Designing a minibinder against a Sphingomonas GAF domain protein

The target is a GAF domain-containing protein from Sphingomonas, and the sequence used here may be just one domain of it. Its binding site takes in a loop near the N-terminus, an exposed strand, and a patch on and around a short helix.

Target sequence: MAVAASGLIDSHRDPRLMALAKRTRVTLHAQWAGVTVISAESQHVIAASGGMLGIYRRSTSISSYVVNAPDAPFVVLDASKDERLAGSPFVYDGLIRFYAGVAFRDRDGHALGALCITDAEPRDSFSDEEIALLTAFAGEVVA

Starting binder, 69 residues: SFLDLVRRKYKLDRVVVVSKRELEEAIEEHVAKGYAVLIERDEDDPNRFYVVFLKPGKTVFYEVKLLPN

Predicted structure:
């Protein structure tokens, strides 16, 4: 836990992942994009565009749904209508209404986390083409 | 931007001056108490951070200046 907090404060950010987050955010027209690593206890946003890095418990993580079923994207058009997400402080405070995430994997195929995008407003749709773009970007996380 | 959204939704509580270790300890304590911790470094000042401790009904927003080590 101390190592994770130190990483958020130090300038130990991977420029490639920061650029990937930016390309993801811009291409998919999102307010925020992030590369998140999910452990048994916590989520760590290790790269982002359009907003903050962060650390929080896995139990409040929307991206936990991605790593728990990593073969499918997790898309929520309006998080305020999804009872699974009622416990999220991001949803309660109105910071997230739209979420889309796709798992990224290590070279052995294990899901390490999610590449995700969010908006503070709901979306009417998220197309198969947009999912394919997000999936392609997620494949670049572990180069 | 997300920081712009945060500034619109949360009143800046205060500017605090702390050591790096004090900030790390505060982050760890808040995570242990169930807060989400969001952090962003200032674009121009590498020792200045914007930190949100997010918990329903208890969210606080700080501007943090780090002391030199």

All structures and changes in binding described here come from computation, and none has been measured. In the starting model, the binder's second strand pairs with the backbone of target Leu53 and Ile55. Its second helix lies against target Ala5 and Ile9, while its first helix and third strand meet the patch from target Pro89 to Leu95. Each step mutates the binder and is compared with the running best, initially the starting design.

Step 1. Binder Pro56 sits in a loop against target Pro89 and Tyr92. What does Pro56 to Ile do?

Prediction: Computed binding goes up, and the mutation is kept. Ile56 touches the same two residues, and elsewhere the backbone of binder Val31 gains a hydrogen bond to target Arg57. A branched nonpolar side chain may cover the two rings better, or removing proline may let the loop settle.

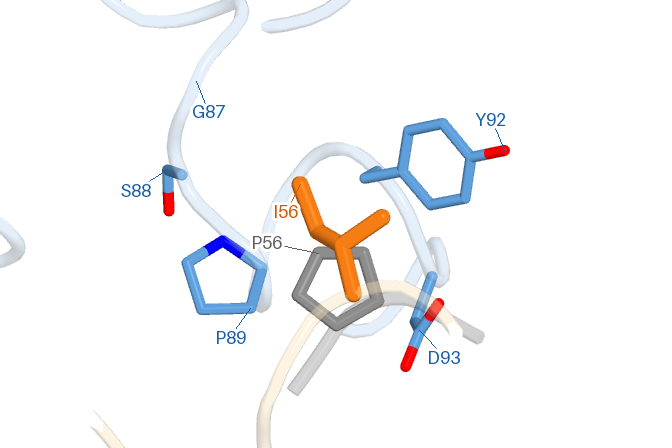
Pro56 to Ile beside target Pro89 and Tyr92, with the old side chain gray, the new one orange and target residues blue. Dashes in these pictures mark polar contacts in a single prediction; a bond that most other predictions lack is treated as absent in the text.

Step 2. On the binder's third strand, Leu54 rests on target Pro89, Phe90 and Leu95. How does Leu54 to Lys fare?

Prediction: It is predicted to impair binding, so leucine stays. Lys54 keeps those neighbors and forms a salt bridge with target Asp93, but binder Thr59 loses its hydrogen bond to that aspartate. The bridge probably cannot repay the cost of placing a charge among nonpolar groups.

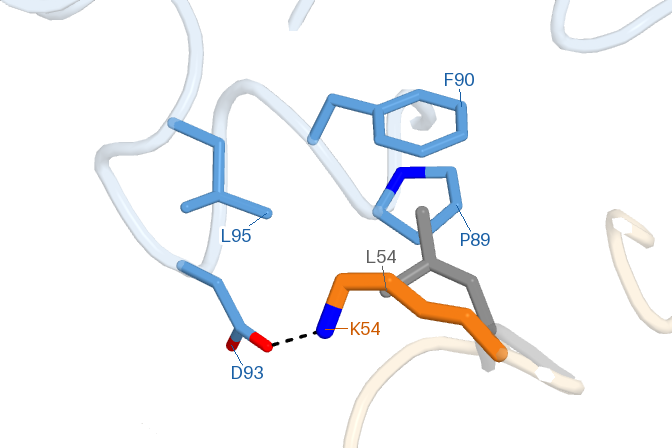
Leu54 to Lys among target Pro89, Phe90, Asp93 and Leu95.

Step 3. In the binder's second helix, Val31 touches target Ile55 and Tyr56, and both it and Ala32 hydrogen-bond through their backbones to target Arg57. What follows from Val31 to Leu and Ala32 to Trp, with Leu54 to Phe at the target Phe90 patch?

Prediction: Computed binding goes down, and all three are dropped. Leu31 retains only target Ile55, Trp32 just grazes target Arg57, and Phe54 keeps leucine's partners. The larger side chains may fit poorly, though none can be blamed individually.

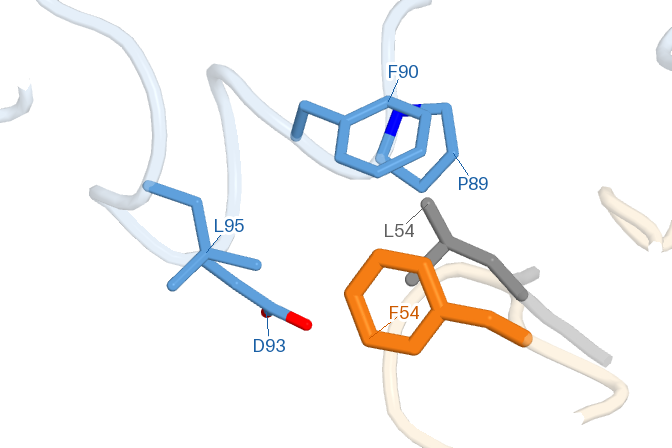
Leu54 to Phe with target Pro89, Phe90, Asp93 and Leu95.

Step 4. Binder Ile39, on the second strand, meets target Leu8 and Leu53, and binder Phe49, on the third, meets target Ile9. Binder Ala32 bonds to target Arg57, while Asp13 on the binder's first strand has no stable contact. What about Asp13 to Glu, Ala32 to Asp, Ile39 to Val and Phe49 to Trp?

Prediction: The set is predicted to improve binding and joins the running best. Val39 keeps the old contacts and adds target Ile9, which Trp49 also touches. Glu13 stays off the interface, and Asp32 only brushes it. A better nonpolar fit around target Ile9 is a plausible reason, but no mutation is isolated.

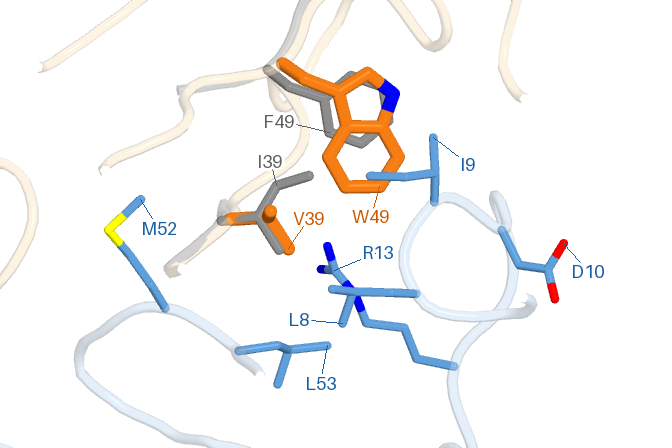
Ile39 to Val and Phe49 to Trp near target Leu8, Ile9 and Leu53.

Step 5. Binder Ile56 lies against target Pro89 and Tyr92. What happens with Ile56 to Arg?

Prediction: Binding is predicted to be impaired, and isoleucine remains. Arg56 reaches target Tyr92 but gives up Pro89, suggesting that a compact nonpolar group suits these rings better than a long, charged one.

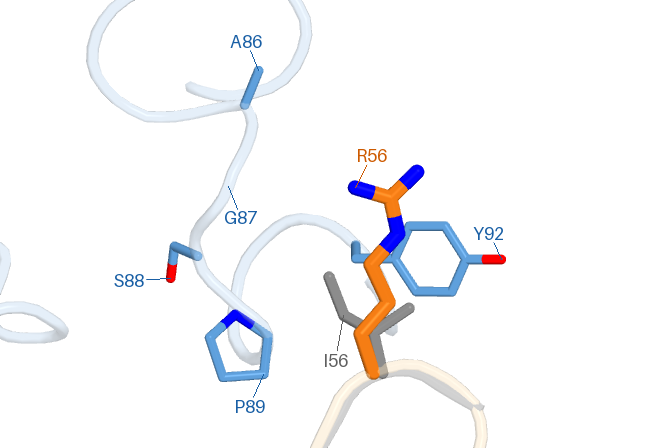
Ile56 to Arg beside target Gly87, Pro89 and Tyr92.

Step 6. Along the binder's second helix, Lys20, Leu23 and Glu24 all touch target Ile9. Lys20 also pairs with target Asp10, and Glu24 meets target Ala5 and Ser6. Binder Leu66, on the fourth strand, grazes target Ile9. What comes of Lys20 to Tyr, Leu23 to Glu, Glu24 to Asp and Leu66 to Met?

Prediction: Computed binding goes down sharply, and the set is discarded. The binder cannot be placed reliably, so its new contacts are unknown. Putting the charge of Glu23 beside target Ile9 is one possible cause.

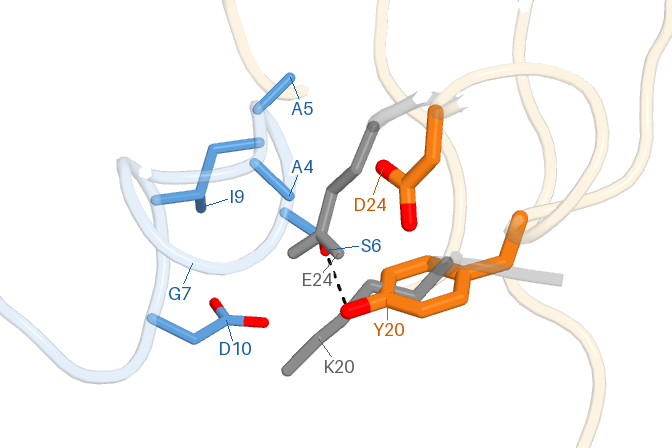
Glu24 to Asp and Lys20 to Tyr with target Ala5, Ser6, Ile9 and Asp10.

Step 7. Binder Glu29, also in the second helix, makes no lasting contact with the target. What is the effect of Glu29 to Asp?

Prediction: Computed binding is essentially unchanged, and the running best stands. Asp29 finds no partner either, so shortening the side chain while keeping its charge probably matters little.

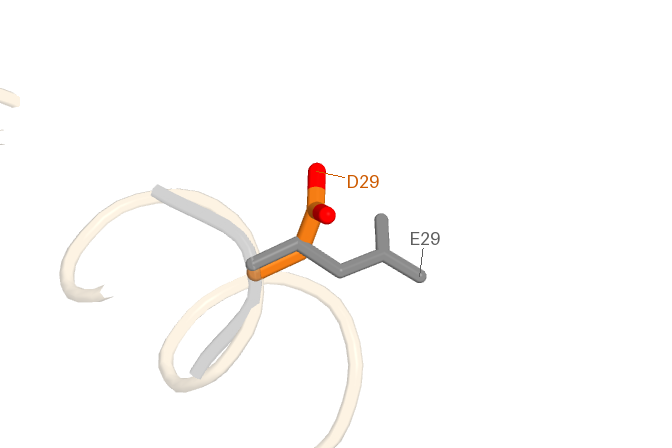
Glu29 to Asp, with no target residue near enough to draw.

Step 8. Phe2, in the binder's first helix, touches target Met52 and Leu95 and shares a backbone hydrogen bond with target Gly50. Binder Glu40, on the second strand, also touches target Met52, while binder Val60, on the fourth, has no steady partner. How do Phe2 to Met, Glu40 to Gln and Val60 to Lys fare?

Prediction: Together they are predicted to improve binding, and they are carried forward. Met2 trades target Leu95 for Trp32, Gln40 stays on target Met52, and Lys60 remains off the interface. A flexible methionine or a neutral amide may better suit this nonpolar surface, but their effects cannot be separated.

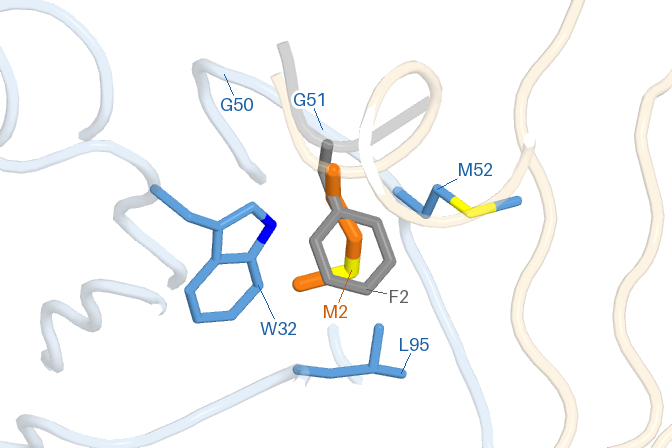
Phe2 to Met near target Trp32, Gly50, Met52 and Leu95.

Step 9. Binder Val39 nestles against target Leu8, Ile9 and Leu53. In the binder's loops, Ser1 skims target Gly50, and Tyr35 skims target Ile55 and Tyr56. What do Ser1 to Met, Tyr35 to Asn and Val39 to Leu do?

Prediction: Computed binding goes far down, and none is kept. The loop contacts remain faint, Leu39 loses target Ile9, and binder Ile27 loses target Leu8 and Ile9. Leucine, longer than valine and less inclined to form strands, may disturb this cluster.

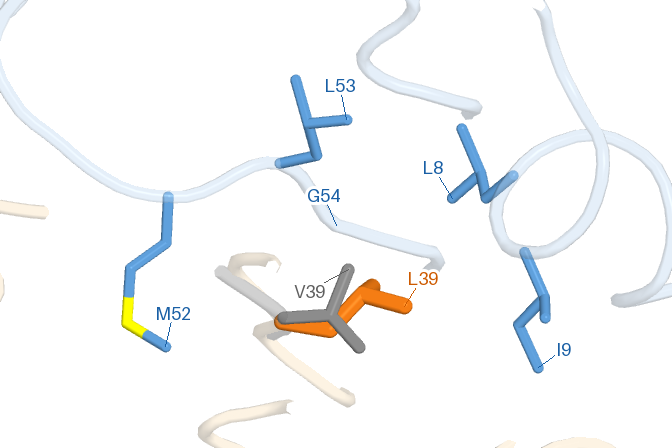
Val39 to Leu among target Leu8, Ile9, Met52 and Leu53.

Step 10. Val6, in the binder's first helix, hardly reaches target Met52, and binder Glu24 now sits near the like charge of target Asp10. What results from Val6 to Leu with Glu24 to Val?

Prediction: Computed binding stays about level, so the pair is not adopted. Leu6 reaches target Leu95, and Val24 meets target Ala5, Ser6 and Ile9. Binder Lys9 gains a salt bridge to target Asp93, but it and binder Met2 each lose a hydrogen bond to the target backbone, so gains and losses may cancel.

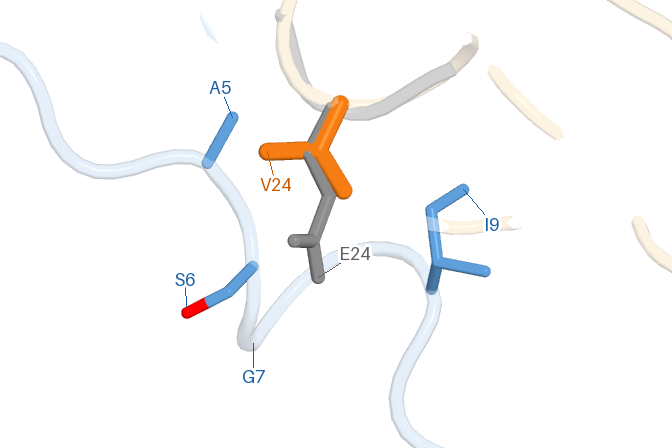
Glu24 to Val beside target Ala5, Ser6 and Ile9.

Step 11. Binder Val6 still only grazes target Met52, and Phe61 on the binder's fourth strand has no stable target contact. What about Val6 to Leu with Phe61 to Leu?

Prediction: Computed binding goes up, and both enter the running best. Leu6 lies against target Asp93 and Leu95, and the salt bridge from binder Lys9 appears again. Leucine's extra reach may help, but it brings no net gain in step 10, so the accompanying mutation seems to matter. Leu61 stays off the interface, and the contacts do not explain its part.

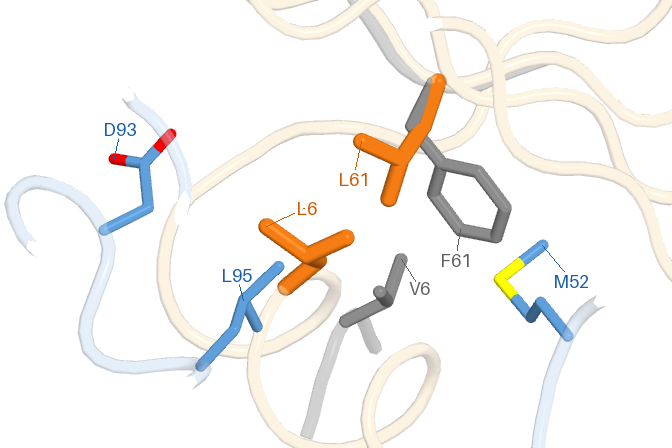
Val6 to Leu and Phe61 to Leu with target Met52, Asp93 and Leu95.

Step 12. Binder Lys9 pairs with target Asp93, and binder Leu38, on the second strand, rests on target Met52 and Phe90. Glu24 and Glu28, in the binder's second helix, together cover target Val3 to Ser6, with Glu28 hydrogen-bonded to the backbone of target Ala5. What follows from Lys9 to Ala, Glu24 to Trp, Glu28 to Ile and Leu38 to Ile?

Prediction: This combination is predicted to impair binding severely and is dropped. Trp24 adds target Ile9 and Ile38 adds target Tyr56, but Ala9 loses the salt bridge and Ile28 the hydrogen bond. Binder Met2 and Leu5 also leave target Leu95. The added contacts apparently cannot replace those lost.

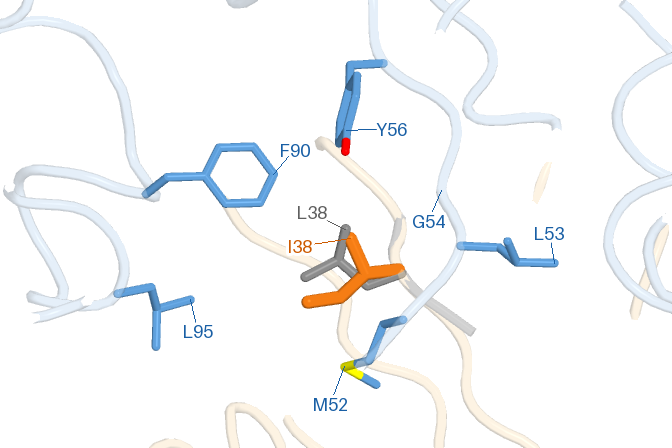
Leu38 to Ile among target Met52, Tyr56 and Phe90.

Step 13. Binder Glu24 touches target Ala5 and Ser6, and binder Ile27 touches target Ala5 and Ile9. On the binder's second strand, Gln40 meets target Met52 and Arg41 brushes target Ser11. How do Glu24 to Gln, Ile27 to Val, Gln40 to Lys and Arg41 to Leu fare?

Prediction: Little change in binding is predicted, and the running best stands. Gln24 picks up target Ile9 as Val27 lets it go, perhaps an even trade. Lys40 still meets target Met52, and Leu41 has no steady partner.

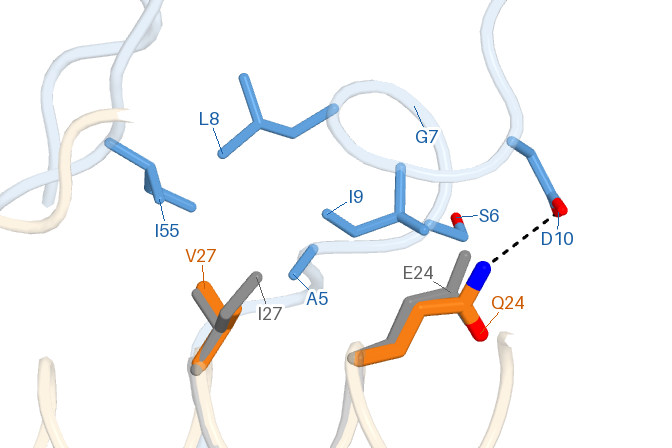
Glu24 to Gln and Ile27 to Val near target Ala5, Ser6 and Ile9.

Step 14. Binder Leu54 contacts target Pro89, Phe90, Asp93 and Leu95, and binder Gln40 lies on target Met52. Binder Leu23 touches target Ile9, which binder Leu66 only skims. What happens with Leu23 to Phe, Gln40 to Gly, Leu54 to Gln and Leu66 to Tyr?

Prediction: Computed binding goes down, and the set is left behind. Gln54 hydrogen-bonds to target Asp93 but loses Leu95, Gly40 nearly loses target Met52, and the two aromatics keep the old contacts. A polar residue at position 54 may again be costly, and glycine may loosen the paired strand.

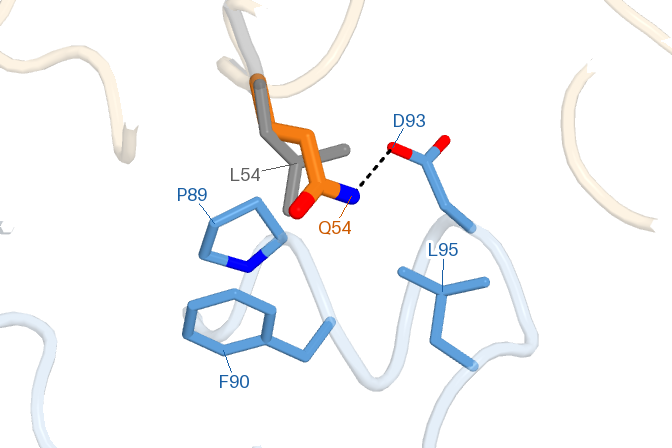
Leu54 to Gln with target Pro89, Phe90, Asp93 and Leu95.

Step 15. Binder Asp32, in the second helix, lightly touches target Val3 and Arg57. What does Asp32 to Glu do?

Prediction: Computed binding hardly moves, so aspartate stays. Glu32 reaches target Met1, and its backbone bonds to target Arg57. These peripheral contacts are probably too exposed to water to add much.

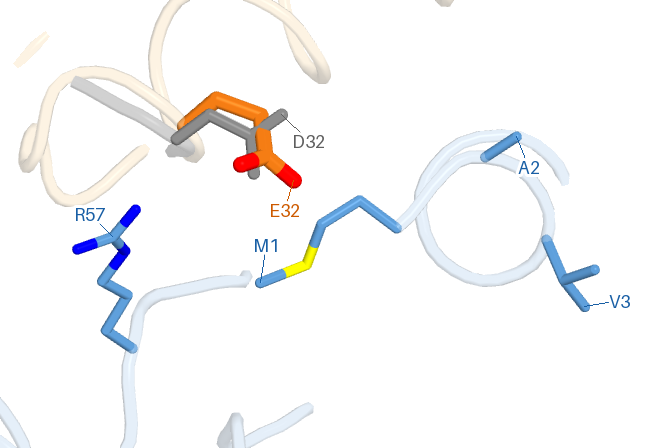
Asp32 to Glu near target Met1, Val3 and Arg57.

Step 16. Binder Lys20 leans on target Ile9, binder Leu38 on target Met52 and Phe90, and binder Gln40 on target Met52. What comes of Lys20 to Ile, Leu38 to Asn and Gln40 to Trp?

Prediction: They are predicted to impair binding greatly, and none is retained. All three keep their partners, and Asn38 adds hydrogen bonds to target Tyr56 and the backbone of target Leu53. Stripping water from an amide at this nonpolar spot may cost more than those bonds return, though the other mutations could contribute.

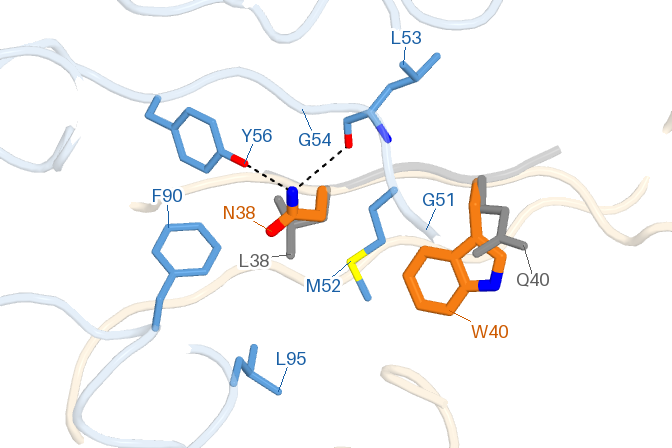
Leu38 to Asn and Gln40 to Trp with target Met52, Leu53, Tyr56 and Phe90.

Step 17. Binder Val37 pairs its backbone with target Ile55, and binder Glu24 touches target Ala5 and Ser6. Binder Ile56 covers target Pro89 and Tyr92, while binder Leu66 grazes target Ile9. What results from Glu24 to Asp, Val37 to Leu, Ile56 to Leu and Leu66 to Met?

Prediction: Computed binding goes down steeply, and the set is rejected. Asp24 hydrogen-bonds to target Ala5 and Ser6, Leu37 adds side-chain contact with target Ile55, and Leu56 adds target Gly87. However, binder Glu28 loses target Ala5, and binder Lys20 and Met66 are off target Ile9. The second helix may sit less well against the target's loop. Asp24 and Met66 also appear in step 6, but neither is tested alone.

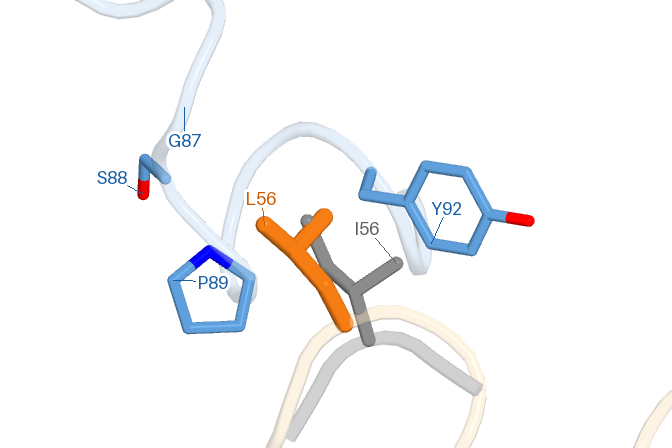
Ile56 to Leu beside target Gly87, Pro89 and Tyr92.

The best design overall emerges from step 11 and also carries the mutations of steps 1, 4 and 8. Its predicted binding is far better than that of the start, and its interface is modelled with confidence.

Final binder: SMLDLLRRKYKLERVVVVSKRELEEAIEEHVDKGYAVLVQRDEDDPNRWYVVFLKIGKTKLYEVKLLPN

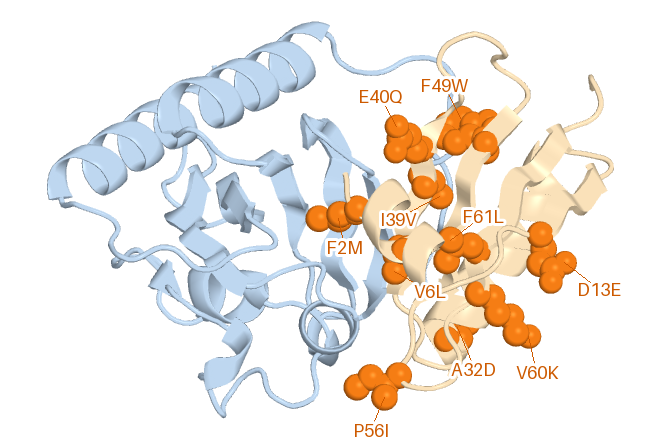
The whole final complex, with the target pale blue, the binder pale orange and side chains that differ from the start as orange spheres.

The predictions favor a binder that pairs a strand with the target and surrounds it with well-fitted nonpolar side chains. Binder Val37 and Val39 supply the backbone hydrogen bonds to target Ile55 and Leu53, and Leu38 between them covers target Met52 and Phe90. On one side, binder Leu23, Ile27, Val39 and Trp49 gather around target Ile9. On the other, binder Leu54 and Ile56 cover target Pro89, Phe90 and Tyr92, while binder Met2, Leu5 and Leu6 meet target Leu95. The case for nonpolar residues is clearest at binder positions 54 and 56, where single mutations test it.

The favored design also keeps polar links: binder Lys9, Tyr10 and Thr59 to target Asp93, and binder Glu28 to the backbone of target Ala5. The predictions argue against positive charges at binder positions 54 and 56. Less certainly, since the mutations come in groups, they disfavor polar residues at 23, 38 and 54, leucine at 37 or 39, aspartate at 24 and glycine at 40. Swapping one acid for the other at 29 or 32 makes little computed difference, and a new hydrogen bond or salt bridge does not appear to pay when it puts a polar group in a leucine's place at the heart of the interface.